Scientist: The surface this antibody covers is a helix with exposed hydrophobic side chains, plus neighbouring loops and a strand that carry acidic ones. It belongs to a nucleotidyltransferase domain-containing protein from Heliorestis convoluta.

The target sequence is: MLPYEKDINKIRSQLIEKFNPIDIILFGSCAKKRVRRGSDIDLCIIISTKNKRETTMEMYLAIESDIDIDFVLFTPDEWLTYKEDLTTFAGLIHRTGVSILDRYSEI

The starting antibody, numbered sequentially along each chain, is: VH: EVQLVQSGAEVKKPGESLKISCKGSGYTFTDYFIGWVRQMPGKGLEWMGVILPGRSSTRYSPSFQGQVTISADKSISTAYLQWSSLKASDTAMYYCARGEDDDGIIRFPFAMAVWGKGTTVTVSS VL: QSVLTQPPSASGTPGQRVTISCSGSSSIIGRRSIYWYQQLPGTAPKLFIYRNNERHSGVPDRFSGSKSGTSASLAISGLRSEDEADYYCAATLGGKNPWVFGTGTKVTVL

Predicted structure:
Amino acid sequence: MLPYEKDINKIRSQLIEKFNPIDIILFGSCAKKRVRRGSDIDLCIIISTKNKRETTMEMYLAIESDIDIDFVLFTPDEWLTYKEDLTTFAGLIHRTGVSILDRYSEI
Amino acid sequence: EVQLVQSGAEVKKPGESLKISCKGSGYTFTDYFIGWVRQMPGKGLEWMGVILPGRSSTRYSPSFQGQVTISADKSISTAYLQWSSLKASDTAMYYCARGEDDDGIIRFPFAMAVWGKGTTVTVSS
Amino acid sequence: QSVLTQPPSASGTPGQRVTISCSGSSSIIGRRSIYWYQQLPGTAPKLFIYRNNERHSGVPDRFSGSKSGTSASLAISGLRSEDEADYYCAATLGGKNPWVFGTGTKVTVL
Repeated sequence: MLPYEKDINKIRSQLIEKFNPIDIILFGSCAKKRVRRGSDIDLCIIISTKNKRETTMEMYLAIESDIDIDFVLFTPDEWLTYKEDLTTFAGLIHRTGVSILDRYSEI
Repeated sequence: EVQLVQSGAEVKKPGESLKISCKGSGYTFTDYFIGWVRQMPGKGLEWMGVILPGRSSTRYSPSFQGQVTISADKSISTAYLQWSSLKASDTAMYYCARGEDDDGIIRFPFAMAVWGKGTTVTVSS
Repeated sequence: QSVLTQPPSASGTPGQRVTISCSGSSSIIGRRSIYWYQQLPGTAPKLFIYRNNERHSGVPDRFSGSKSGTSASLAISGLRSEDEADYYCAATLGGKNPWVFGTGTKVTVL
């Protein structure tokens, strides 16, 4: 069973329904399968928005979760610009994260 | 300097309406949640709900849903807590508080770090 | 009622260590970051500890937070008279209640 599998899929479903993101990328300890008690769920959201801060705050307000979530947002243009640059946070997430837009499960 | 300035104390009778205010200054008002917290005399803190002022998006504690209205006027950087019909049990201190972030990164938006001094509401016949 | 339970009171003499517990279900304590607030008499609450064990700016290092199992703790080492206050744990909840405070603990300095 993947770390927090049920919780992450509930979060994923809400994000798709309420925000229609271009991609959802799980990163951090859950993506590395090194989850400890009290670990957050780290999600990178690729989404079209003119105001990333407002959209991030709306996600915190609208997404119900039993586990703390850390949201990191990129617009599609930002993601395309930086995902291949390993000196950036986007580059790190692209290298180490896993897309869960389809679903979060064992292959 | 980040500040939240709350309106003055209120003395009301049961059945009257009331709207109290919380004015934010020293920061971009629409960038943070404003939460409301009730403290009944001699009791603990109770989270009532929160607003994101940009779109006036709100979320209420189940205990307060339908009991109060949280609103904001972003043009004057002010959040409001409103009752249509006060009860004696509404006698309490009411705080507004602003969320926090971590060096501009939104990680703990509900962790109320900046507080107003409170508005005392007394409801008695 | 609150889903985060604290003892109603705790006391110590100056210089002693006082520990305040915050108990909840494993789905809250085990999965959530715990925050601590100090409320001095007649004043608004003040954020002291965030993310279980990180001190907020300006908080003396004699205040520390920890979390284990279904319980979180705030410890005050070297107790001082100015530490006499109410202390609340807090956490985000899932579902319909994104924030909750614990029941509160009155610390008395004897």

Colleague: All the structures and outcomes here are model predictions, untested by experiment.

Scientist: Take heavy-chain Asp31Ile/Ser57Asp. Asp31 forms a salt bridge and a backbone hydrogen bond with target Arg53, while Ser57 hydrogen-bonds to target Glu58.

Colleague: That is a large predicted loss, so the start remains the working design. No reliable pose emerges. Plausibly, isoleucine forfeits a charge pair while the new aspartate repels target Glu58.

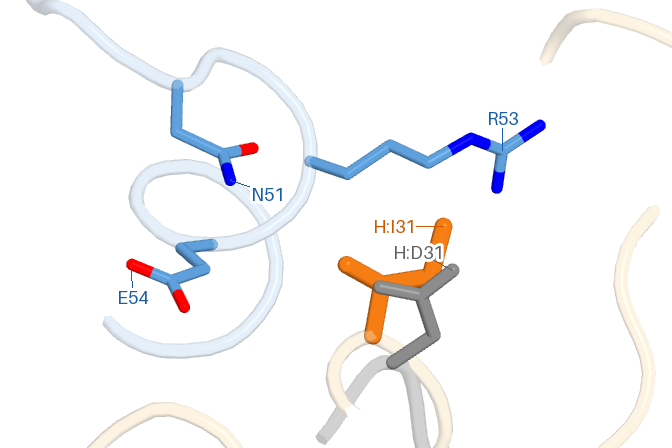
Heavy-chain Asp31Ile near target Arg53 and Glu54, with the old side chain gray, the new one orange and target residues blue. Each close-up shows one of several predicted models, with close polar atoms joined by dashes; some don't hold up in repeat predictions, and the text doesn't count them.

Scientist: What about heavy-chain Tyr32Leu/Arg107Pro with light-chain Thr92Val/Gly95Tyr? Arg107 pairs with target Asp70, Thr92 hydrogen-bonds to target Asp68, and the others only graze the target.

Colleague: The mutant scores far below the working design and is dropped. Its placement is uncertain. Removing polar partners from the target's aspartates may hurt, but no mutation can be blamed individually.

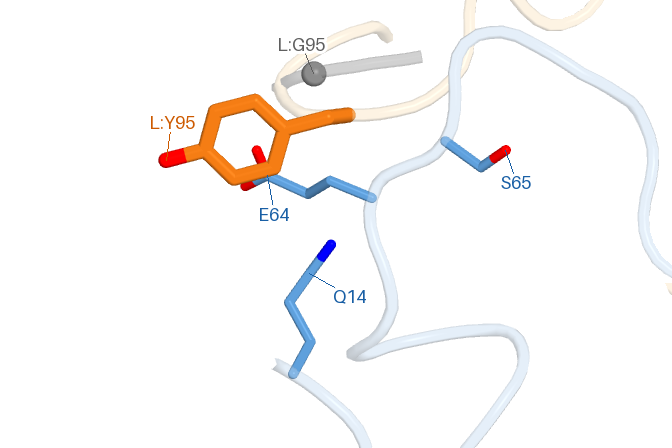
Light-chain Gly95Tyr, overlaid on the earlier design's pose, near target Glu64 and Ser65.

Scientist: And heavy-chain Asp101Tyr with light-chain Gly30Asn? Asp101 pairs with target Arg53, and Gly30 bonds backbone to backbone with target Gly38.

Colleague: These are predicted to impair binding and are left behind. Asn30 keeps the backbone bond and touches target Arg37. Tyr101 lies against target Met57, but the salt bridge goes, as does heavy-chain Asp31's hydrogen bond. Weaker support for target Arg53 may be the cost.

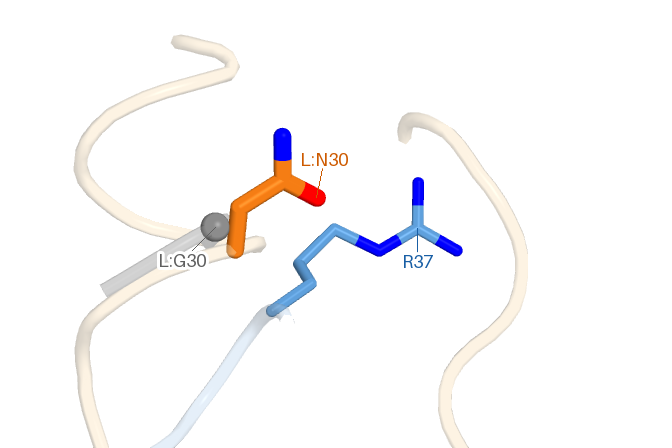
Light-chain Gly30Asn beside target Arg37.

Scientist: How does heavy-chain Leu52Asn/Ile106Leu fare? Leu52 rests on target Met57 and Glu58. Ile106, in CDR-H3, covers target Arg53, Thr56, Met57 and Tyr60, and its backbone bonds to Tyr60.

Colleague: It brings a predicted gain and becomes the working design. Leu106 preserves those contacts, while Asn52 stays on target Met57 and hydrogen-bonds to Glu58. An amide probably suits that acidic neighbour better than leucine, though the mutations aren't separated. Heavy-chain Asp31 loses its salt bridge.

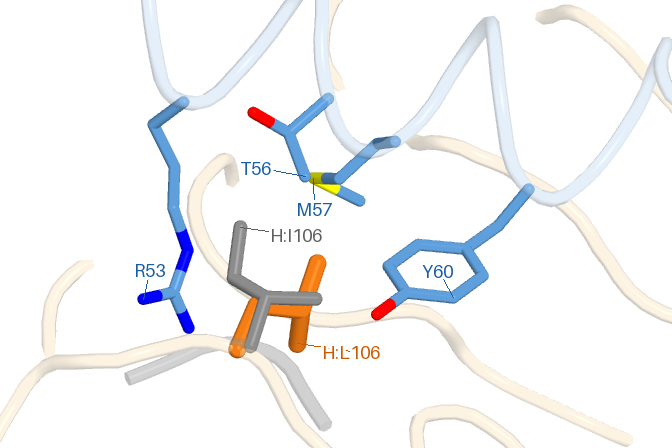
Heavy-chain Ile106Leu among target Arg53, Thr56, Met57 and Tyr60.

Scientist: Consider light-chain Ser33Arg/Gly95Pro. Ser33 hydrogen-bonds to target Asp68 through side chain and backbone, and Gly95 brushes target Glu64 and Ser65.

Colleague: This scores above the working design and replaces it. Arg33 retains the backbone bond and forms salt bridges with target Asp40 and Asp70, while Pro95 settles against target Leu61 and Glu64. A long cation suits clustered acids, and proline may steady CDR-L3; either could contribute.

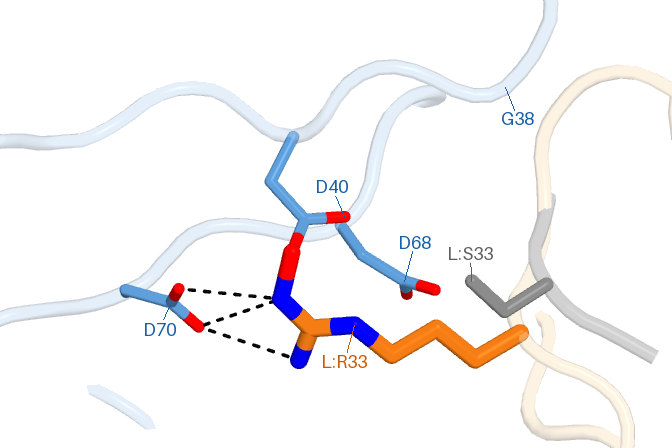
Light-chain Ser33Arg with target Gly38, Asp40, Asp68 and Asp70.

Scientist: What happens with heavy-chain Phe33Ile and light-chain Arg51Lys? Phe33 now spans target Met57, Tyr60 and Leu61, whereas Arg51 hardly reaches target Asp40.

Colleague: A predicted loss, so neither is kept. Lys51 pairs with target Asp40, but Ile33 lets go of target Tyr60. The broad ring may cover this hydrophobic face better than a smaller, branched side chain.

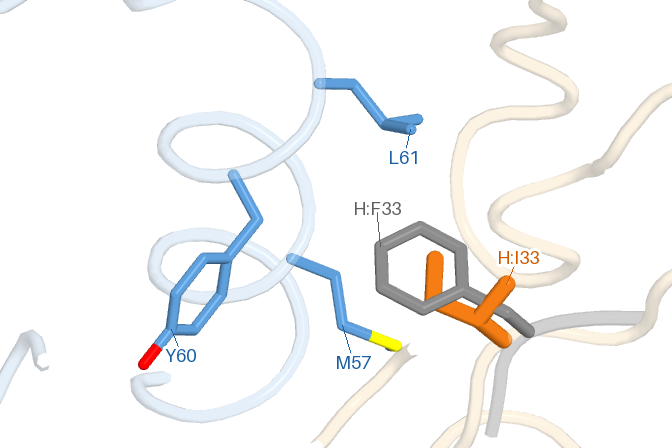
Heavy-chain Phe33Ile against target Met57, Tyr60 and Leu61.

Scientist: And light-chain Gly30Pro/Lys96Pro? Gly30 has its backbone bond to target Gly38, and Lys96 skims target Glu64.

Colleague: The prediction is essentially unchanged, and the working design stays. Pro30 loses the bond and Pro96 has no lasting contact, suggesting that the old contacts contribute little or that added rigidity compensates.

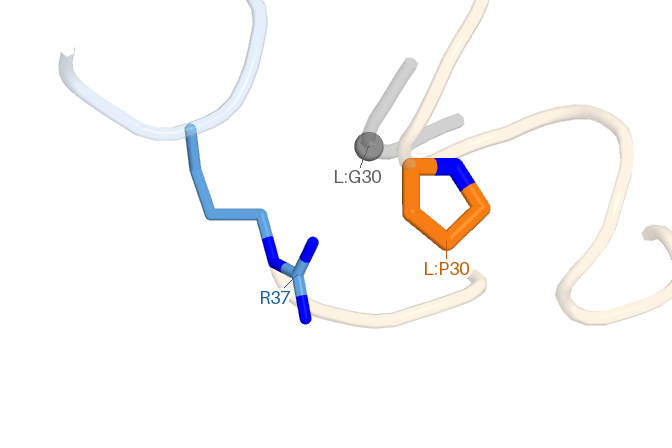
Light-chain Gly30Pro beside target Arg37.

Scientist: Take heavy-chain Tyr32His/Glu100Arg with light-chain Gly30Glu/Thr92Tyr. Tyr32 grazes target Arg53 and Met57, Glu100 has no stable contact, Gly30 bonds to target Gly38, and Thr92 now only brushes target Asp68.

Colleague: Together they are predicted to improve binding, and all carry forward. Glu30 keeps the backbone bond and adds a salt bridge to target Arg37, and Tyr92 hydrogen-bonds to the backbone of target Tyr60. His32 and Arg100 add no contacts, while heavy-chain Asp102 takes over target Arg53 from Asp101. The new charge pair is a plausible contributor, but it isn't isolated.

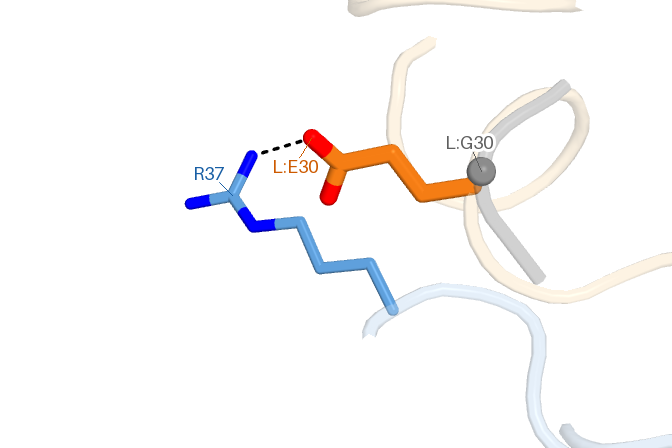
Light-chain Gly30Glu beside target Arg37.

Scientist: What of heavy-chain His32Trp/Ile105Phe? His32 is marginal to the interface, and Ile105 leans on target Phe89.

Colleague: It scores below the working design and is set aside. Trp32 stays marginal, and Phe105 reaches target Val72 and Phe74 as well as Phe89. Light-chain Pro95 loses touch with target Ala62, but the contacts don't clearly explain the result.

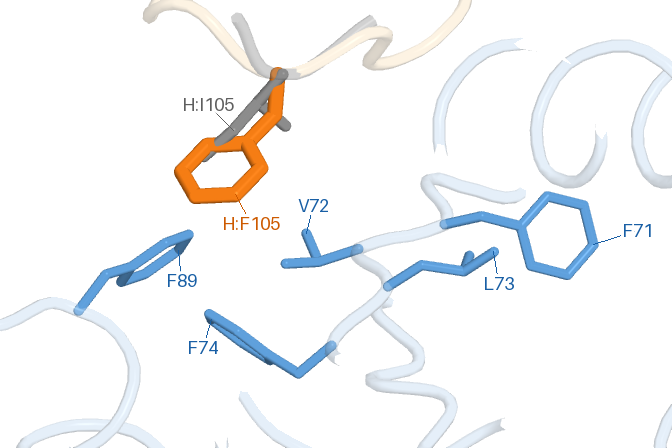
Heavy-chain Ile105Phe near target Phe71, Val72, Phe74 and Phe89.

Scientist: How about heavy-chain Phe108Val with light-chain Tyr92Trp? Phe108 skims target Asp70, and Tyr92 bonds to target Tyr60's backbone.

Colleague: The two designs score about level, so we keep the existing one. Val108 has no consistent contact and Trp92 loses the bond, while light-chain Arg51 pairs with target Asp70. Perhaps that offsets the loss, or the bond matters little.

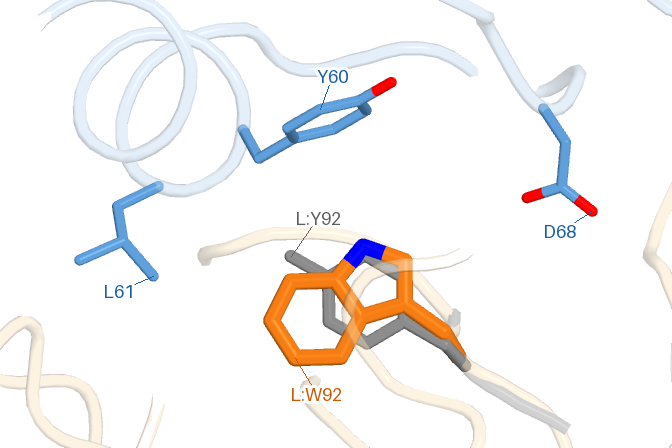
Light-chain Tyr92Trp near target Tyr60, Leu61 and Asp68.

Scientist: Consider heavy-chain Phe33His/Phe108Ile with light-chain Arg32Gln/Pro95Ala. Phe33 covers the helix and Phe108 is peripheral. Arg32 engages target Ser65, Asp66 and Asp68, and Pro95 lies along target Leu61 through Glu64.

Colleague: The predicted loss is large, and nothing carries forward. There is no trustworthy pose to inspect. A more polar ring on the helix, a missing charge beside target Asp68 and a looser loop could each matter.

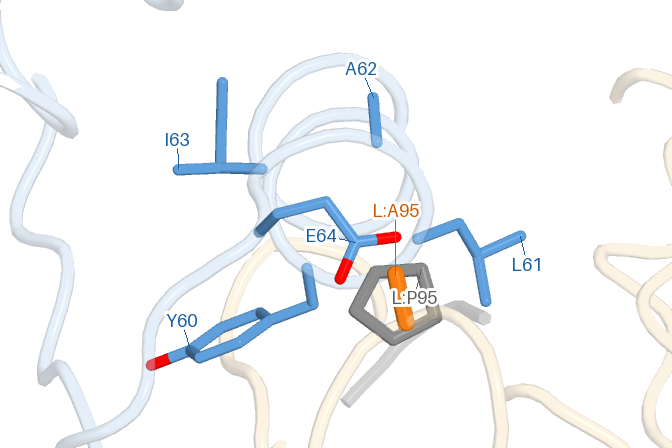
Light-chain Pro95Ala, overlaid on the earlier design's pose, beside target Tyr60 through Glu64.

Scientist: And heavy-chain Asp31Val/Leu106Met/Phe110Leu with light-chain Arg32Lys? Asp31's backbone bonds to target Arg53, Leu106 sits along the helix, Phe110 grazes target Leu61, and Arg32 pairs with target Asp68.

Colleague: That combination is predicted to impair binding and is discarded. Val31 loses the hydrogen bond, and Lys32 the salt bridge. Met106 and heavy-chain Phe33 both release target Tyr60, although Leu110 now touches it. Even conservative swaps seem able to disturb this fit.

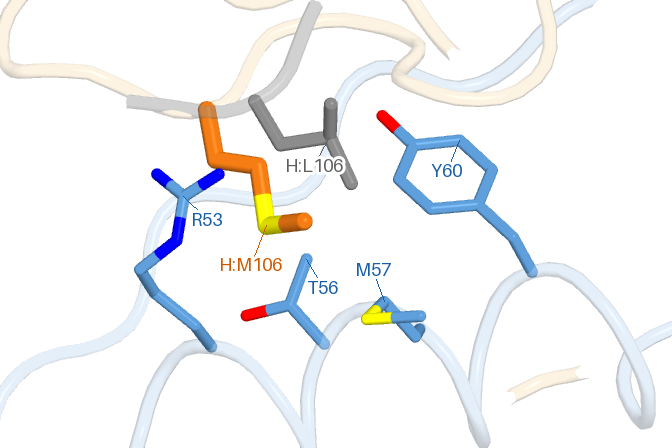
Heavy-chain Leu106Met with target Arg53, Thr56, Met57 and Tyr60.

Scientist: What about heavy-chain Asp31Glu/Pro109Phe with light-chain Arg33Lys/Pro95Phe? Asp31 contacts target Arg53, Pro109 meets target Tyr60, Arg33 links target Asp40, Asp68 and Asp70, and Pro95 follows the helix's end.

Colleague: It scores far below the working design, which stands. Glu31 and Phe109 keep their predecessors' contacts. Lys33 holds target Asp40 and bonds to Gly38 but gives up Asp68 and Asp70, while Phe95 retains only target Glu64. Light-chain salt bridges also vanish elsewhere. Arginine's broad charged group and proline's compact ring probably fit better.

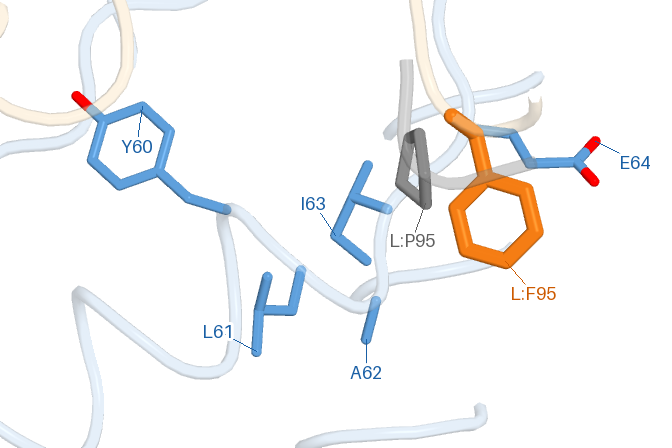
Light-chain Pro95Phe beside target Tyr60 through Glu64.

Scientist: And heavy-chain Arg59Leu with light-chain Gly94Arg? Arg59 rests on target Leu61 and bonds to its backbone, and Gly94 brushes target Glu64.

Colleague: The result is a predicted loss, so these aren't adopted. Leu59 keeps only the packing, while Arg94 takes up the backbone bond and pairs with target Glu64. However, light-chain Tyr92 and Pro95 lose contacts, suggesting that the bulky arginine displaces its own loop.

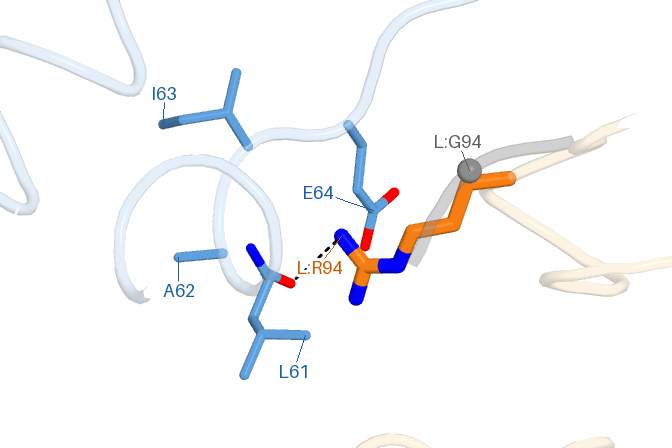
Light-chain Gly94Arg beside target Leu61 through Glu64.

Scientist: Which design comes out best overall?

Colleague: The one with heavy-chain Tyr32His/Leu52Asn/Glu100Arg/Ile106Leu and light-chain Gly30Glu/Ser33Arg/Thr92Tyr/Gly95Pro. It scores far above the start, with a confidently predicted interface.

Its sequence is: VH: EVQLVQSGAEVKKPGESLKISCKGSGYTFTDHFIGWVRQMPGKGLEWMGVINPGRSSTRYSPSFQGQVTISADKSISTAYLQWSSLKASDTAMYYCARGRDDDGILRFPFAMAVWGKGTTVTVSS VL: QSVLTQPPSASGTPGQRVTISCSGSSSIIERRRIYWYQQLPGTAPKLFIYRNNERHSGVPDRFSGSKSGTSASLAISGLRSEDEADYYCAAYLGPKNPWVFGTGTKVTVL

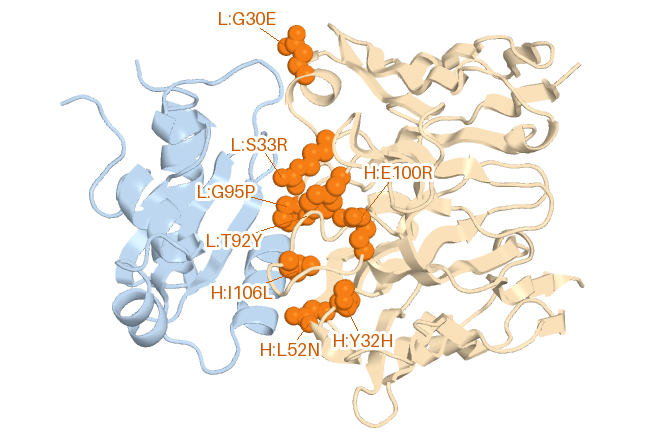
The whole final complex, target pale blue and binder pale orange, with side chains that differ from the start as orange spheres.

Scientist: So what does this target want from a binder?

Colleague: Mutations come in groups, so individual preferences are inferred. The predictions favor hydrophobic cover for target Met57, Tyr60 and Leu61, from heavy-chain Phe33 and Leu106 and a compact light-chain Pro95. They favor arginines at light-chain 32 and 33 and heavy-chain 107, facing target Asp40, Asp68 and Asp70. Target Glu58 suits neutral hydrogen-bond donors, heavy-chain Asn52 and Ser57, while target Arg37 and Arg53 suit acids such as light-chain Glu30 and heavy-chain Asp102.

They argue against placing an acid beside target Glu58, replacing heavy-chain Phe33, swapping those light-chain arginines for lysine, or adding bulk at light-chain 94 and 95. An extra contact is not reliably a predicted gain, especially when existing ones are disturbed.